# Changing a nanobody interface against a YceI family protein

Target, a YceI family protein from Exilibacterium tricleocarpae: MKASWIKRICAMVALVATAGTAAADWQLDPSQSALYFASVKSDTIGEIHAFKTISGTMTKDGQVELLIDLASVETSIPIRNSRMKDMLFEVAKFPQARVSAKVDYPRFNQLGAGESLTQALSIDLELHDRRQTLQTEVQAVKLAGDRILVTAVRPILLNTGDFGLTEGVEKLRAIVQLPSISPMVPITINLVFARHTAP

Starting binder, a nanobody of 120 residues: QVQLQESGGGLVQPGGSLRLSCAASGSIFGILAMGWYRQAPGKQREQVATIRMLGETNYADSVKGRFTISRDNAKNTVYLQMNSLKPEDTAVYYCNAGVILKSGGLVDSWGQGTQVTVSS

Modelled complex:
């Protein structure tokens, strides 16, 4: 009788203890999150674009991983959306941008509502046919409802030449007969993570 | 909505090699971390190796230098190359992946396991 009770308790503890370490503690809320980037054409004309489909997680070891659907690019001009997908991003070959970063999870997790922190981050970005490490600083703010807002303290600057995008930018420039399109791309992020509830 | 299928297990002599594969299929938006776990008779399941979306790896001390994890994101497949196998490596090996579904849900998926037996 004691042996069967111990087996049942051990079995229940073992089942809980064998949950995968890939289980996320936080998931990105796409409806409250945004990623914008700017382009500059003809030296002086700035335009703001977005990716409408992003997803991501934060695990208890502080690993943050984001997936950006490059086909979701939105420039408010449908032919430009199509051209960016086909000629710039080449989404048939490279459908997603992928982001990885490590945060100080104990600091993030212990925030109370209204509290904030900042952290310098090295972010790994795979975009197109290249992978680069970018340096940035993020602010995290604990929101009501067990959510965390993460923003970049300053715009993230990306050079299209670092990602094999120079040819695609030139194709876009030429097809619309612009004198220039800047290779330097400012990026802003506003990411909301909500506590993940296992299904 | 996600299936993980392991293959490549079997019987091998000490010092031998095996290569495990695990392919993910289903309504997948993206796959985050993938990994291999093992469970020997009478023991709890233990982590063997993990690989993150961009290739960062982690290994259990007992397998460092003998096992190599890799992934092919185009095929949604993770591999475990197991060299210099020892009787202590005998276990059922399970594939694990964190998967974001096309519906937006996050699932922690497991395969059914493949037996690896190292016996002289």
């Amino acid at each position: 009788m004691k042996a069967s009770w111990i087996k049942r308790i051990c079995a229940m503890v073992a089942l809980v203890a064998t949950a995968g370490t890939a289980a996320a503690d936080w998931q990105l809320d796409p409806s409250q999150s945004a990623l914008y980037f700017a382009s500059v054409k003809s030296d002086t004309i700035g335009e703001i674009h977005a990716f409408k489909t992003i997803s991501g997680t934060m695990t208890k070891d502080g690993q943050v991983e984001l997936l950006i659907d490059l086909a979701s690019v939105e420039t408010s001009i449908p032919i430009r959306n199509s051209r960016m997908k086909d000629m710039l991003f080449e989404v048939a070959k490279f459908p997603q941008a992928r982001v990885s970063a490590k945060v100080d999870y104990p600091r993030f997790n212990q925030l109370g509502a209204g509290e904030s922190l900042t952290q310098a981050l090295s972010i790994d970005l795979e975009l197109h046919d290249r992978r680069q490490t970018l340096q940035t600083e993020v602010q995290a703010v604990k929101l009501a409802g067990d959510r965390i807002l993460v923003t970049a303290v300053r715009p993230i600057l990306l050079n299209t030449g670092d990602f094999g995008l120079t040819e695609g930018v030139e194709k876009l420039r030429a097809i619309v007969q612009l004198p220039s399109i800047s290779p330097m791309v400012p990026i802003t992020i506003n990411l909301v993570f909500a506590r993940h509830t296992a299904p | 909505q996600v299936q993980l299928q392991e293959s490549g297990g079997g019987l091998v002599q000490p010092g031998g090699s095996l290569r495990l594969s695990c392919a993910a299929s289903g309504s997948i938006f993206g796959i985050l971390a993938m990994g291999w776990y093992r469970q020997a008779p009478g023991k709890q399941r233990e982590q063997v190796a993990t690989i993150r979306m961009l290739g960062e790896t982690n290994y259990a001390d007992s397998v460092k230098g003998r096992f190599t994890i890799s992934r092919d994101n185009a095929k949604n497949t993770v591999y475990l190359q197991m060299n210099s196998l020892k009787p202590e490596d005998t276990a059922v090996y399970y594939c694990n992946a964190g998967v974001i579904l096309k519906s937006g849900g996050l699932v922690d998926s497991w395969g059914q396991g493949t037996q690896v037996t190292v016996s002289s």

The site lay mainly across the target's β-strands, where Leu67 offered a hydrophobic patch among polar residues such as Ser55, Thr57, Glu65 and Gln96. Neighbouring loops contributed Thr21, Asp61 and His196. The nanobody met this surface with all three binding loops (CDR1, CDR2 and CDR3) and part of its framework. Residues are numbered sequentially along each chain, without an antibody numbering scheme.

All structures and binding changes described here are computational predictions rather than experimental observations. Each variant was made from, and compared with, the best design so far, called the template.

## Variant 1: F29T

The binder's Phe29, in CDR1, rested against target Thr53, Ser55, Leu67 and Asp69 and made a backbone hydrogen bond to Gln96. Binding was modelled for F29T, which hurt it severely. No reliable bound arrangement emerged, probably because threonine is too small to cover the surface beneath the aromatic ring.

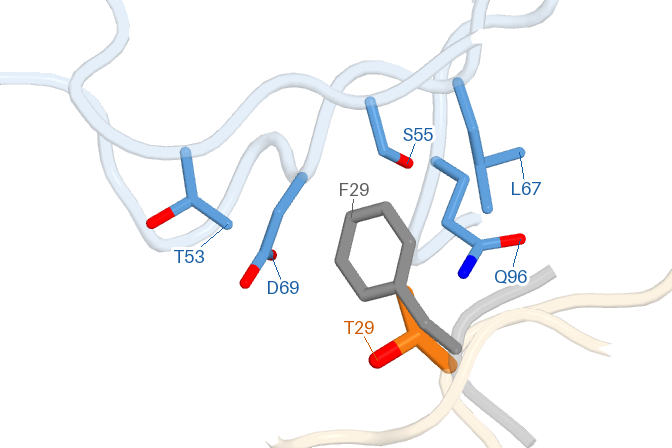
F29T beside target Thr53, Ser55, Leu67, Asp69 and Gln96, with the old side chain gray, the new one orange and target residues blue. Dashes in these pictures mark polar contacts in a single prediction; the description keeps to bonds found in a majority of the models.

## Variant 2: G104S

The binder's Gly104, in CDR3, formed a backbone hydrogen bond to target Gln27. With G104S, the binder was predicted to bind far less avidly than the template, and its placement became uncertain. Glycine permits backbone angles that other residues resist, and the loop may have needed these to reach Gln27.

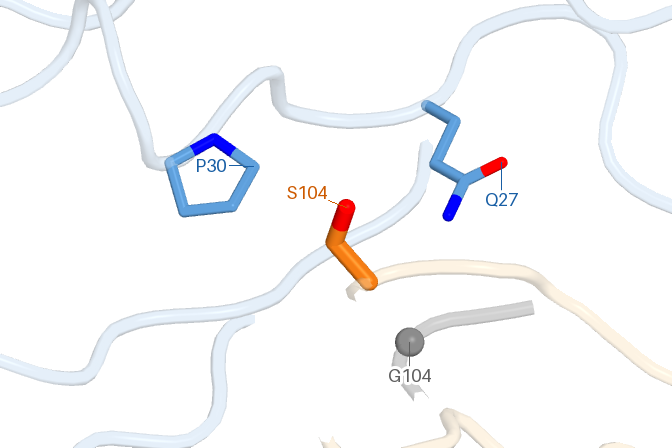
G104S near target Gln27 and Pro30.

## Variant 3: L32M/L106I

The binder's Leu32, in CDR1, touched target Thr57, Glu65 and Leu67, while its Leu106, in CDR3, touched Thr57 and His196. Applied together, L32M/L106I was predicted to be detrimental to binding.

Met32 lay against target Ser55, Gly56 and Glu65, giving up Thr57 and Leu67, although the binder's Ile100 now reached Leu67. Ile106 kept Thr57 and exchanged His196 for Gln27. Both changes preserved hydrophobic character, so a poorer match of shape was a plausible cause, but neither could be blamed individually.

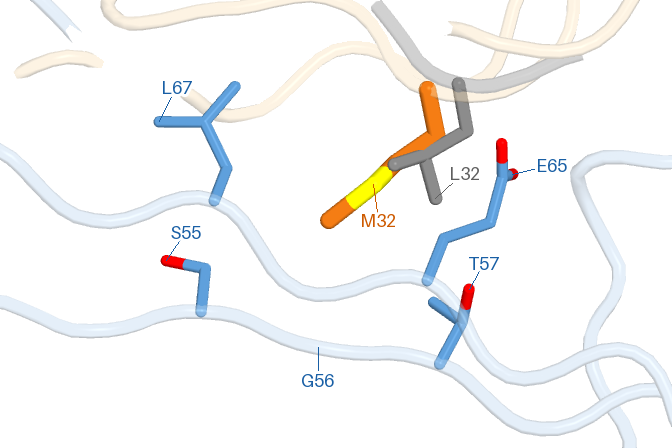
L32M with target Ser55, Gly56, Thr57, Glu65 and Leu67.

## Variant 4: L32R/T50S

This variant replaced the binder's Leu32, seated against target Thr57, Glu65 and Leu67, and its CDR2 residue Thr50, which only grazed target Thr21. The predicted result for L32R/T50S was a large setback, with no dependable model of the complex. A long, charged arginine may have fitted poorly beside Leu67 despite the nearby glutamate, though T50S could also have contributed.

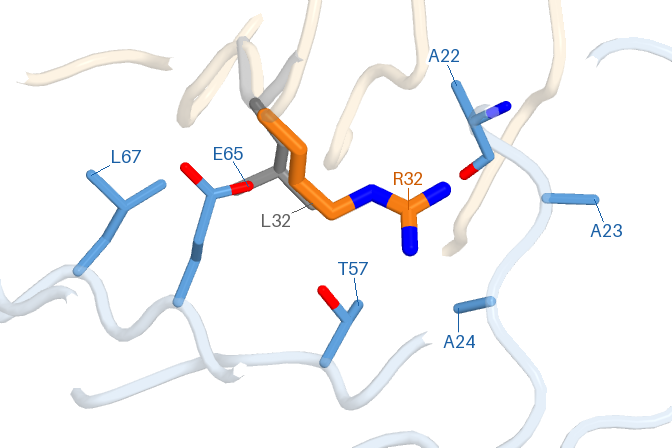
L32R laid onto the template's pose, near target Ala22, Ala23, Ala24, Thr57, Glu65 and Leu67.

## Variant 5: I100S

The binder's Ile100, in CDR3, leaned on target Ser55. Binding was modelled for I100S, which helped it, and this variant became the template.

Ser100 formed a hydrogen bond to Ser55, suggesting that a small polar partner suited the target's hydroxyl better than a branched hydrocarbon. Elsewhere, the binder's Phe29 gained contact with target Gln96, its Leu32 reached Gly56, and its Arg52 hydrogen-bonded to Thr59. Binder Leu106 lost touch with target His196.

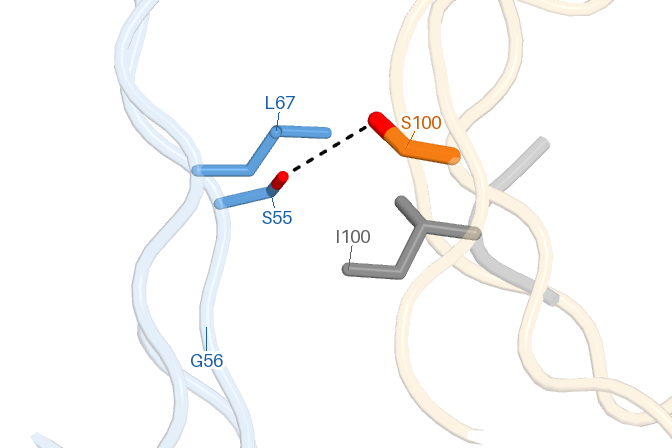
I100S with target Ser55, Gly56 and Leu67.

## Variant 6: F29G

In the new template, the binder's Phe29 lay against target Leu67, Asp69 and Gln96, retaining its backbone hydrogen bond to Gln96. The F29G binder was expected to bind much less avidly than the template, and it could not be placed with confidence. Removing the side chain presumably left Leu67 uncovered and loosened CDR1.

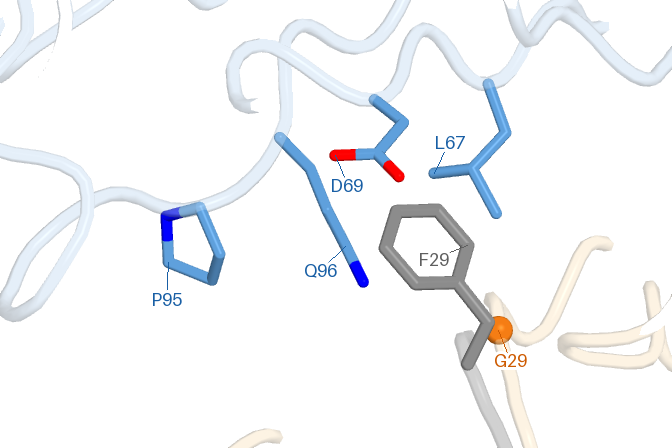
F29G laid onto the template's pose, near target Leu67, Asp69, Pro95 and Gln96.

## Variant 7: F29S

The same binder phenylalanine, covering target Leu67, Asp69 and Gln96, was next changed to serine. F29S was predicted to be highly detrimental to binding and gave no trustworthy complex. Serine lacks glycine's unusual flexibility, so the similar results with glycine, serine and threonine pointed to loss of the large ring as the shared cause.

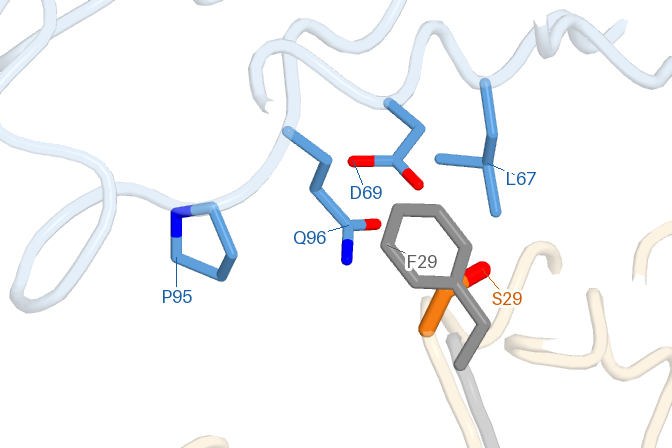
F29S beside target Leu67, Asp69, Pro95 and Gln96.

## Variant 8: D108F

The binder's Asp108, in CDR3, made only glancing contact with target Ala22 and Ala23. In prediction, D108F amounted to a neutral change, and the template was retained. Phe108 spread across target Ala23, Ala24, Thr57 and His196, while the binder's Leu106 lost Thr57. The gain and loss may have offset each other: a broader footprint at one position need not improve the whole interface.

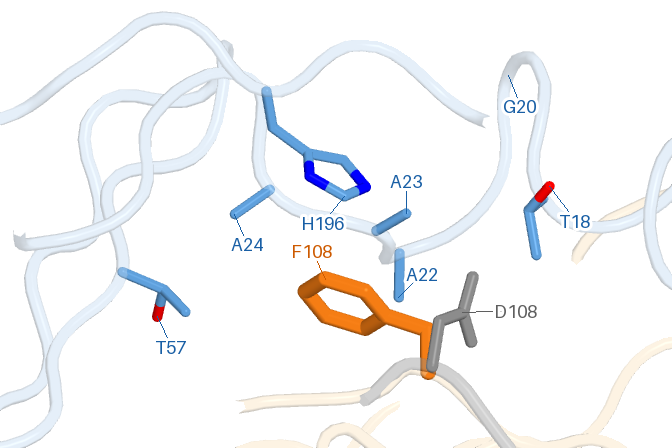
D108F with target residues including Ala23, Ala24, Thr57 and His196.

## Variant 9: E56T

The binder's Glu56, in CDR2, hydrogen-bonded to target Gln63. Binding was modelled for E56T, which neither helped nor hurt it, so the change was not kept. The shorter Thr56 scarcely reached Gln63, and the binder's Met53 lost contact with target Leu67. The hydrogen bond apparently contributed little, as is common when water can substitute for a partner.

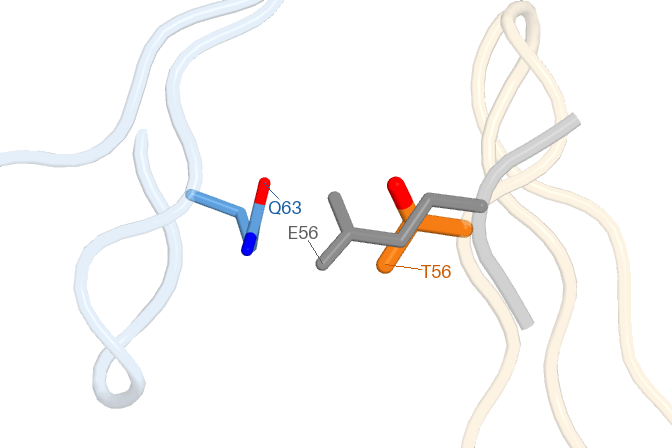
E56T beside target Gln63.

## Variant 10: L54P

The binder's Leu54, in CDR2, nestled among target Arg98, Ser100, Asp124, Glu126 and Arg131, with a backbone hydrogen bond to Arg131. The L54P binder was predicted to bind far less avidly than the template, and its position on the target was unresolved. Leucine can lie against the hydrocarbon portions of long charged side chains. Proline reaches less far and constrains the backbone, so it probably disturbed both the packing and the loop.

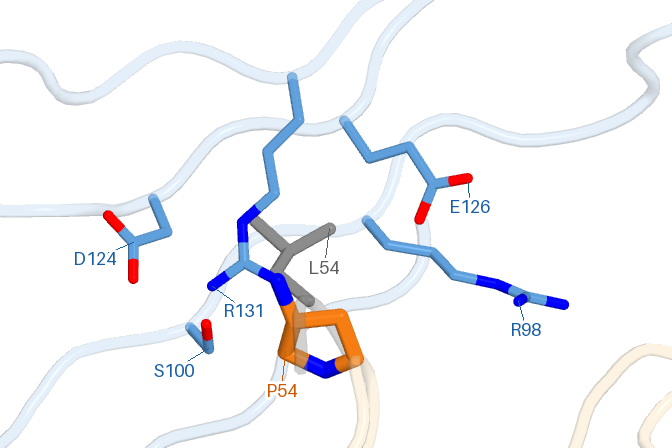
L54P among target Arg98, Ser100, Asp124, Glu126 and Arg131.

## Variant 11: D108G

The binder's Asp108, still just brushing target Ala22 and Ala23, was changed to glycine. D108G was predicted to be strongly detrimental to binding, and no convincing complex was obtained. Such light contacts did not explain the loss. Since phenylalanine had been tolerated, the charge seemed dispensable in this template, and glycine may instead have made the base of CDR3 too flexible.

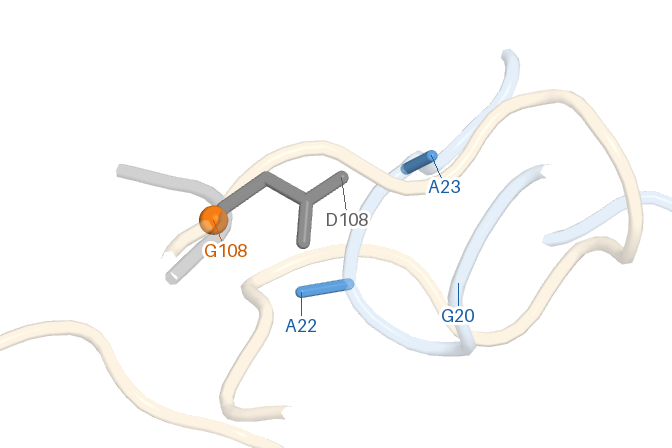
D108G laid onto the template's pose, near target Gly20, Ala22 and Ala23.

## Variant 12: S100G

The binder's Ser100 held a hydrogen bond to target Ser55. The computed result for S100G was a large setback. Gly100 hardly met Ser55, and the binder's Arg52 lost its hydrogen bond to target Thr59. The earlier gain from serine was therefore unlikely to reflect smaller size alone. Its hydroxyl, and perhaps its firmer backbone, appeared to matter.

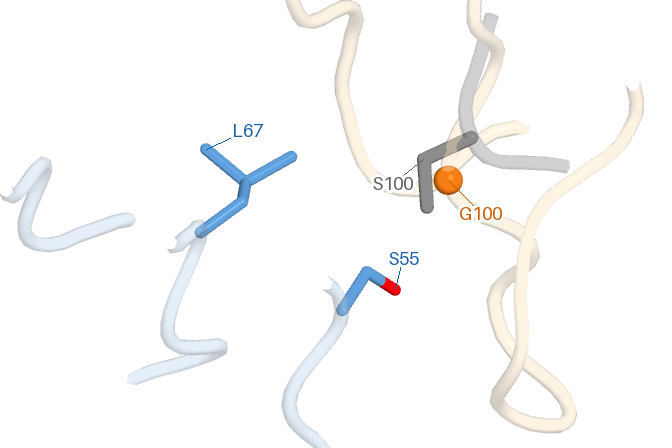
S100G near target Ser55 and Leu67.

## Variant 13: R52H/L106Y

The binder's Arg52, in CDR2, formed a salt bridge with target Asp61, hydrogen-bonded to Thr59 and touched Gln63 and Glu65. Its Leu106 lay against target Gln27 and Thr57. Binding was modelled for R52H/L106Y, which helped it, and both changes entered the template.

The nanobody shifted on the target. His52 kept Gln63 and Glu65 but gave up the salt bridge and the bond to Thr59, while Tyr106 retained Gln27 and Thr57. New contacts joined binder Phe29 to target Pro95, binder Asn58 to target Asp61, and binder Asp108 to target His196. Better overall seating may have outweighed the lost salt bridge, but the credit could not be divided between the changes.

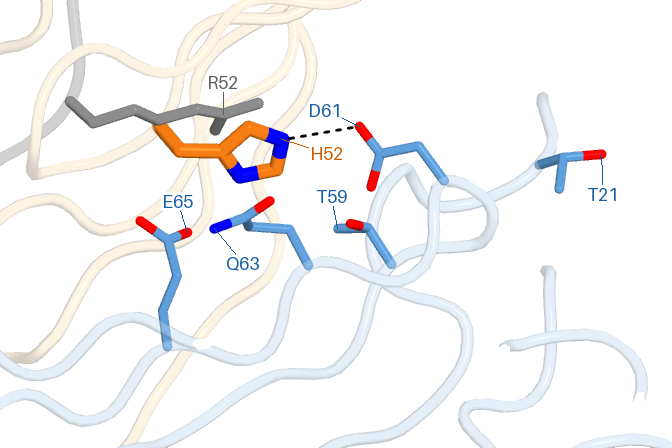
R52H with target Thr21, Thr59, Asp61, Gln63 and Glu65.

## Variant 14: D108H

After this shift, the binder's Asp108 touched target Ala22 and His196 and hydrogen-bonded to the latter. The D108H binder was expected to bind much less avidly than the template, and no bound orientation was well supported. Aspartate is a good acceptor for a histidine hydrogen bond, and a bulkier ring may have broken that pairing. Phenylalanine had been tolerated here only before the shift, in different surroundings.

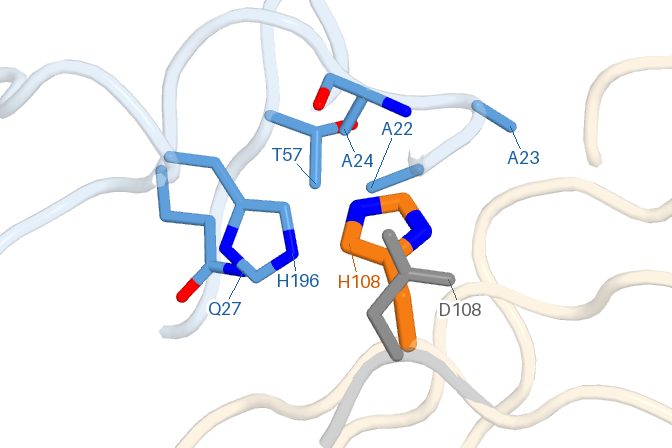
D108H laid onto the template's pose, near target residues including Ala22, Ala23 and His196.

## Variant 15: G35Q

The binder's Gly35, in CDR1, had no persistent contact with the target. Applied to this binder, G35Q was predicted to be beneficial for binding, and it was carried forward.

Gln35 lay against target Ala23 and hydrogen-bonded to its backbone, while the binder's Tyr37 lost contact with that residue. Alanine has no polar side chain, but its main chain still offers hydrogen-bonding groups. Glutamine probably had the length to bridge the gap and use them.

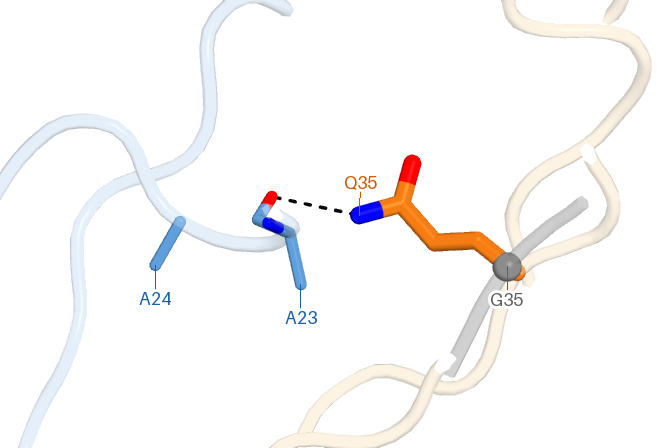
G35Q beside target Ala23 and Ala24.

## Variant 16: E56T

The binder's Glu56 now rested against target Gln63 and lay close to the similarly charged target Asp124. In this setting, E56T was predicted to be a neutral change, and the template stood. Thr56 kept the Gln63 contact and removed the pairing of like charges, which suggested that any repulsion had been weak.

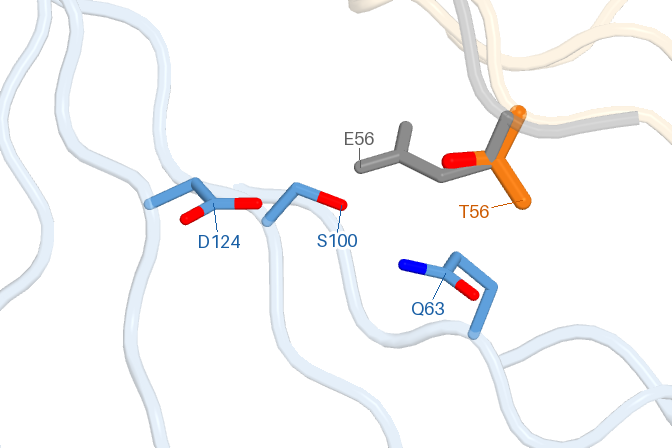
E56T with target Gln63, Ser100 and Asp124.

## Variant 17: F29I/D108T

The binder's Phe29 covered target Leu67, Asp69, Pro95 and Gln96, with its backbone bond to Gln96. Its Asp108 hydrogen-bonded to target His196 and the backbone of Ala23. Binding was modelled for F29I/D108T, which hurt it greatly and left the complex poorly defined. Isoleucine lacks a broad, flat face, and threonine lacks a carboxylate. Either loss could have been responsible, so this variant did not establish whether an aliphatic residue could serve at position 29.

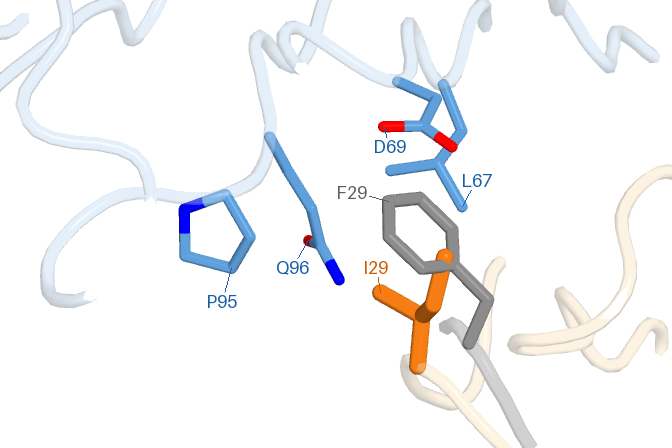
F29I laid onto the template's pose, near target Leu67, Asp69, Pro95 and Gln96.

## The resulting design

The best design carried G35Q/R52H/I100S/L106Y: QVQLQESGGGLVQPGGSLRLSCAASGSIFGILAMQWYRQAPGKQREQVATIHMLGETNYADSVKGRFTISRDNAKNTVYLQMNSLKPEDTAVYYCNAGVSLKSGGYVDSWGQGTQVTVSS

It was predicted to bind far better than the starting nanobody, and its interface was modelled with confidence. In this complex, the binder's His52 also touched target Thr59 and hydrogen-bonded to Asp61 and Glu65.

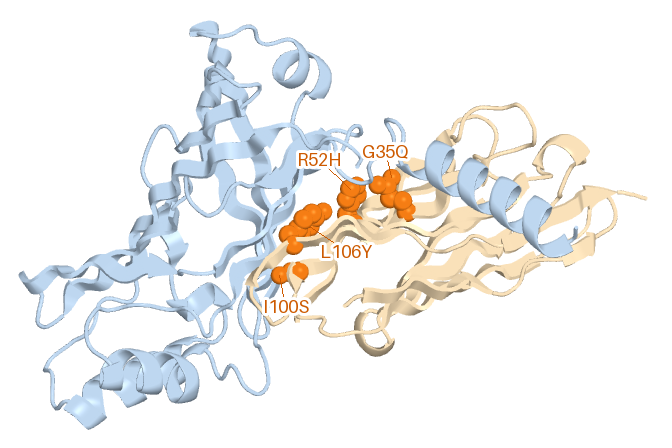
The whole final complex, with the target pale blue, the binder pale orange and side chains that differ from the start as orange spheres.

## What this target wants from a binder

The predictions favored a large aromatic side chain at binder position 29, covering the target surface around Leu67, Pro95 and Gln96. They also favored keeping binder Leu54 in the charged cluster around target Arg131. Leucine remained the best-supported choice at binder position 32, beside target Leu67, although its replacements were tested only alongside other changes.

Around these hydrophobic contacts, the models preferred polar groups of suitable reach: serine at binder position 100 for target Ser55, glutamine at 35 for the backbone of target Ala23, and, in the final orientation, aspartate at 108 for target His196. Binder His52 and Tyr106 were favored as a pair. Position 56 accepted either glutamate or threonine.

The predictions argued against small residues at binder position 29, proline at 54, glycine at 100 or 108, histidine at 108, and serine in place of Gly104. Additional contacts or relief of a possible charge repulsion did not by themselves ensure better predicted binding. The favored designs kept the hydrophobic anchors and added well-placed hydrogen bonds around them.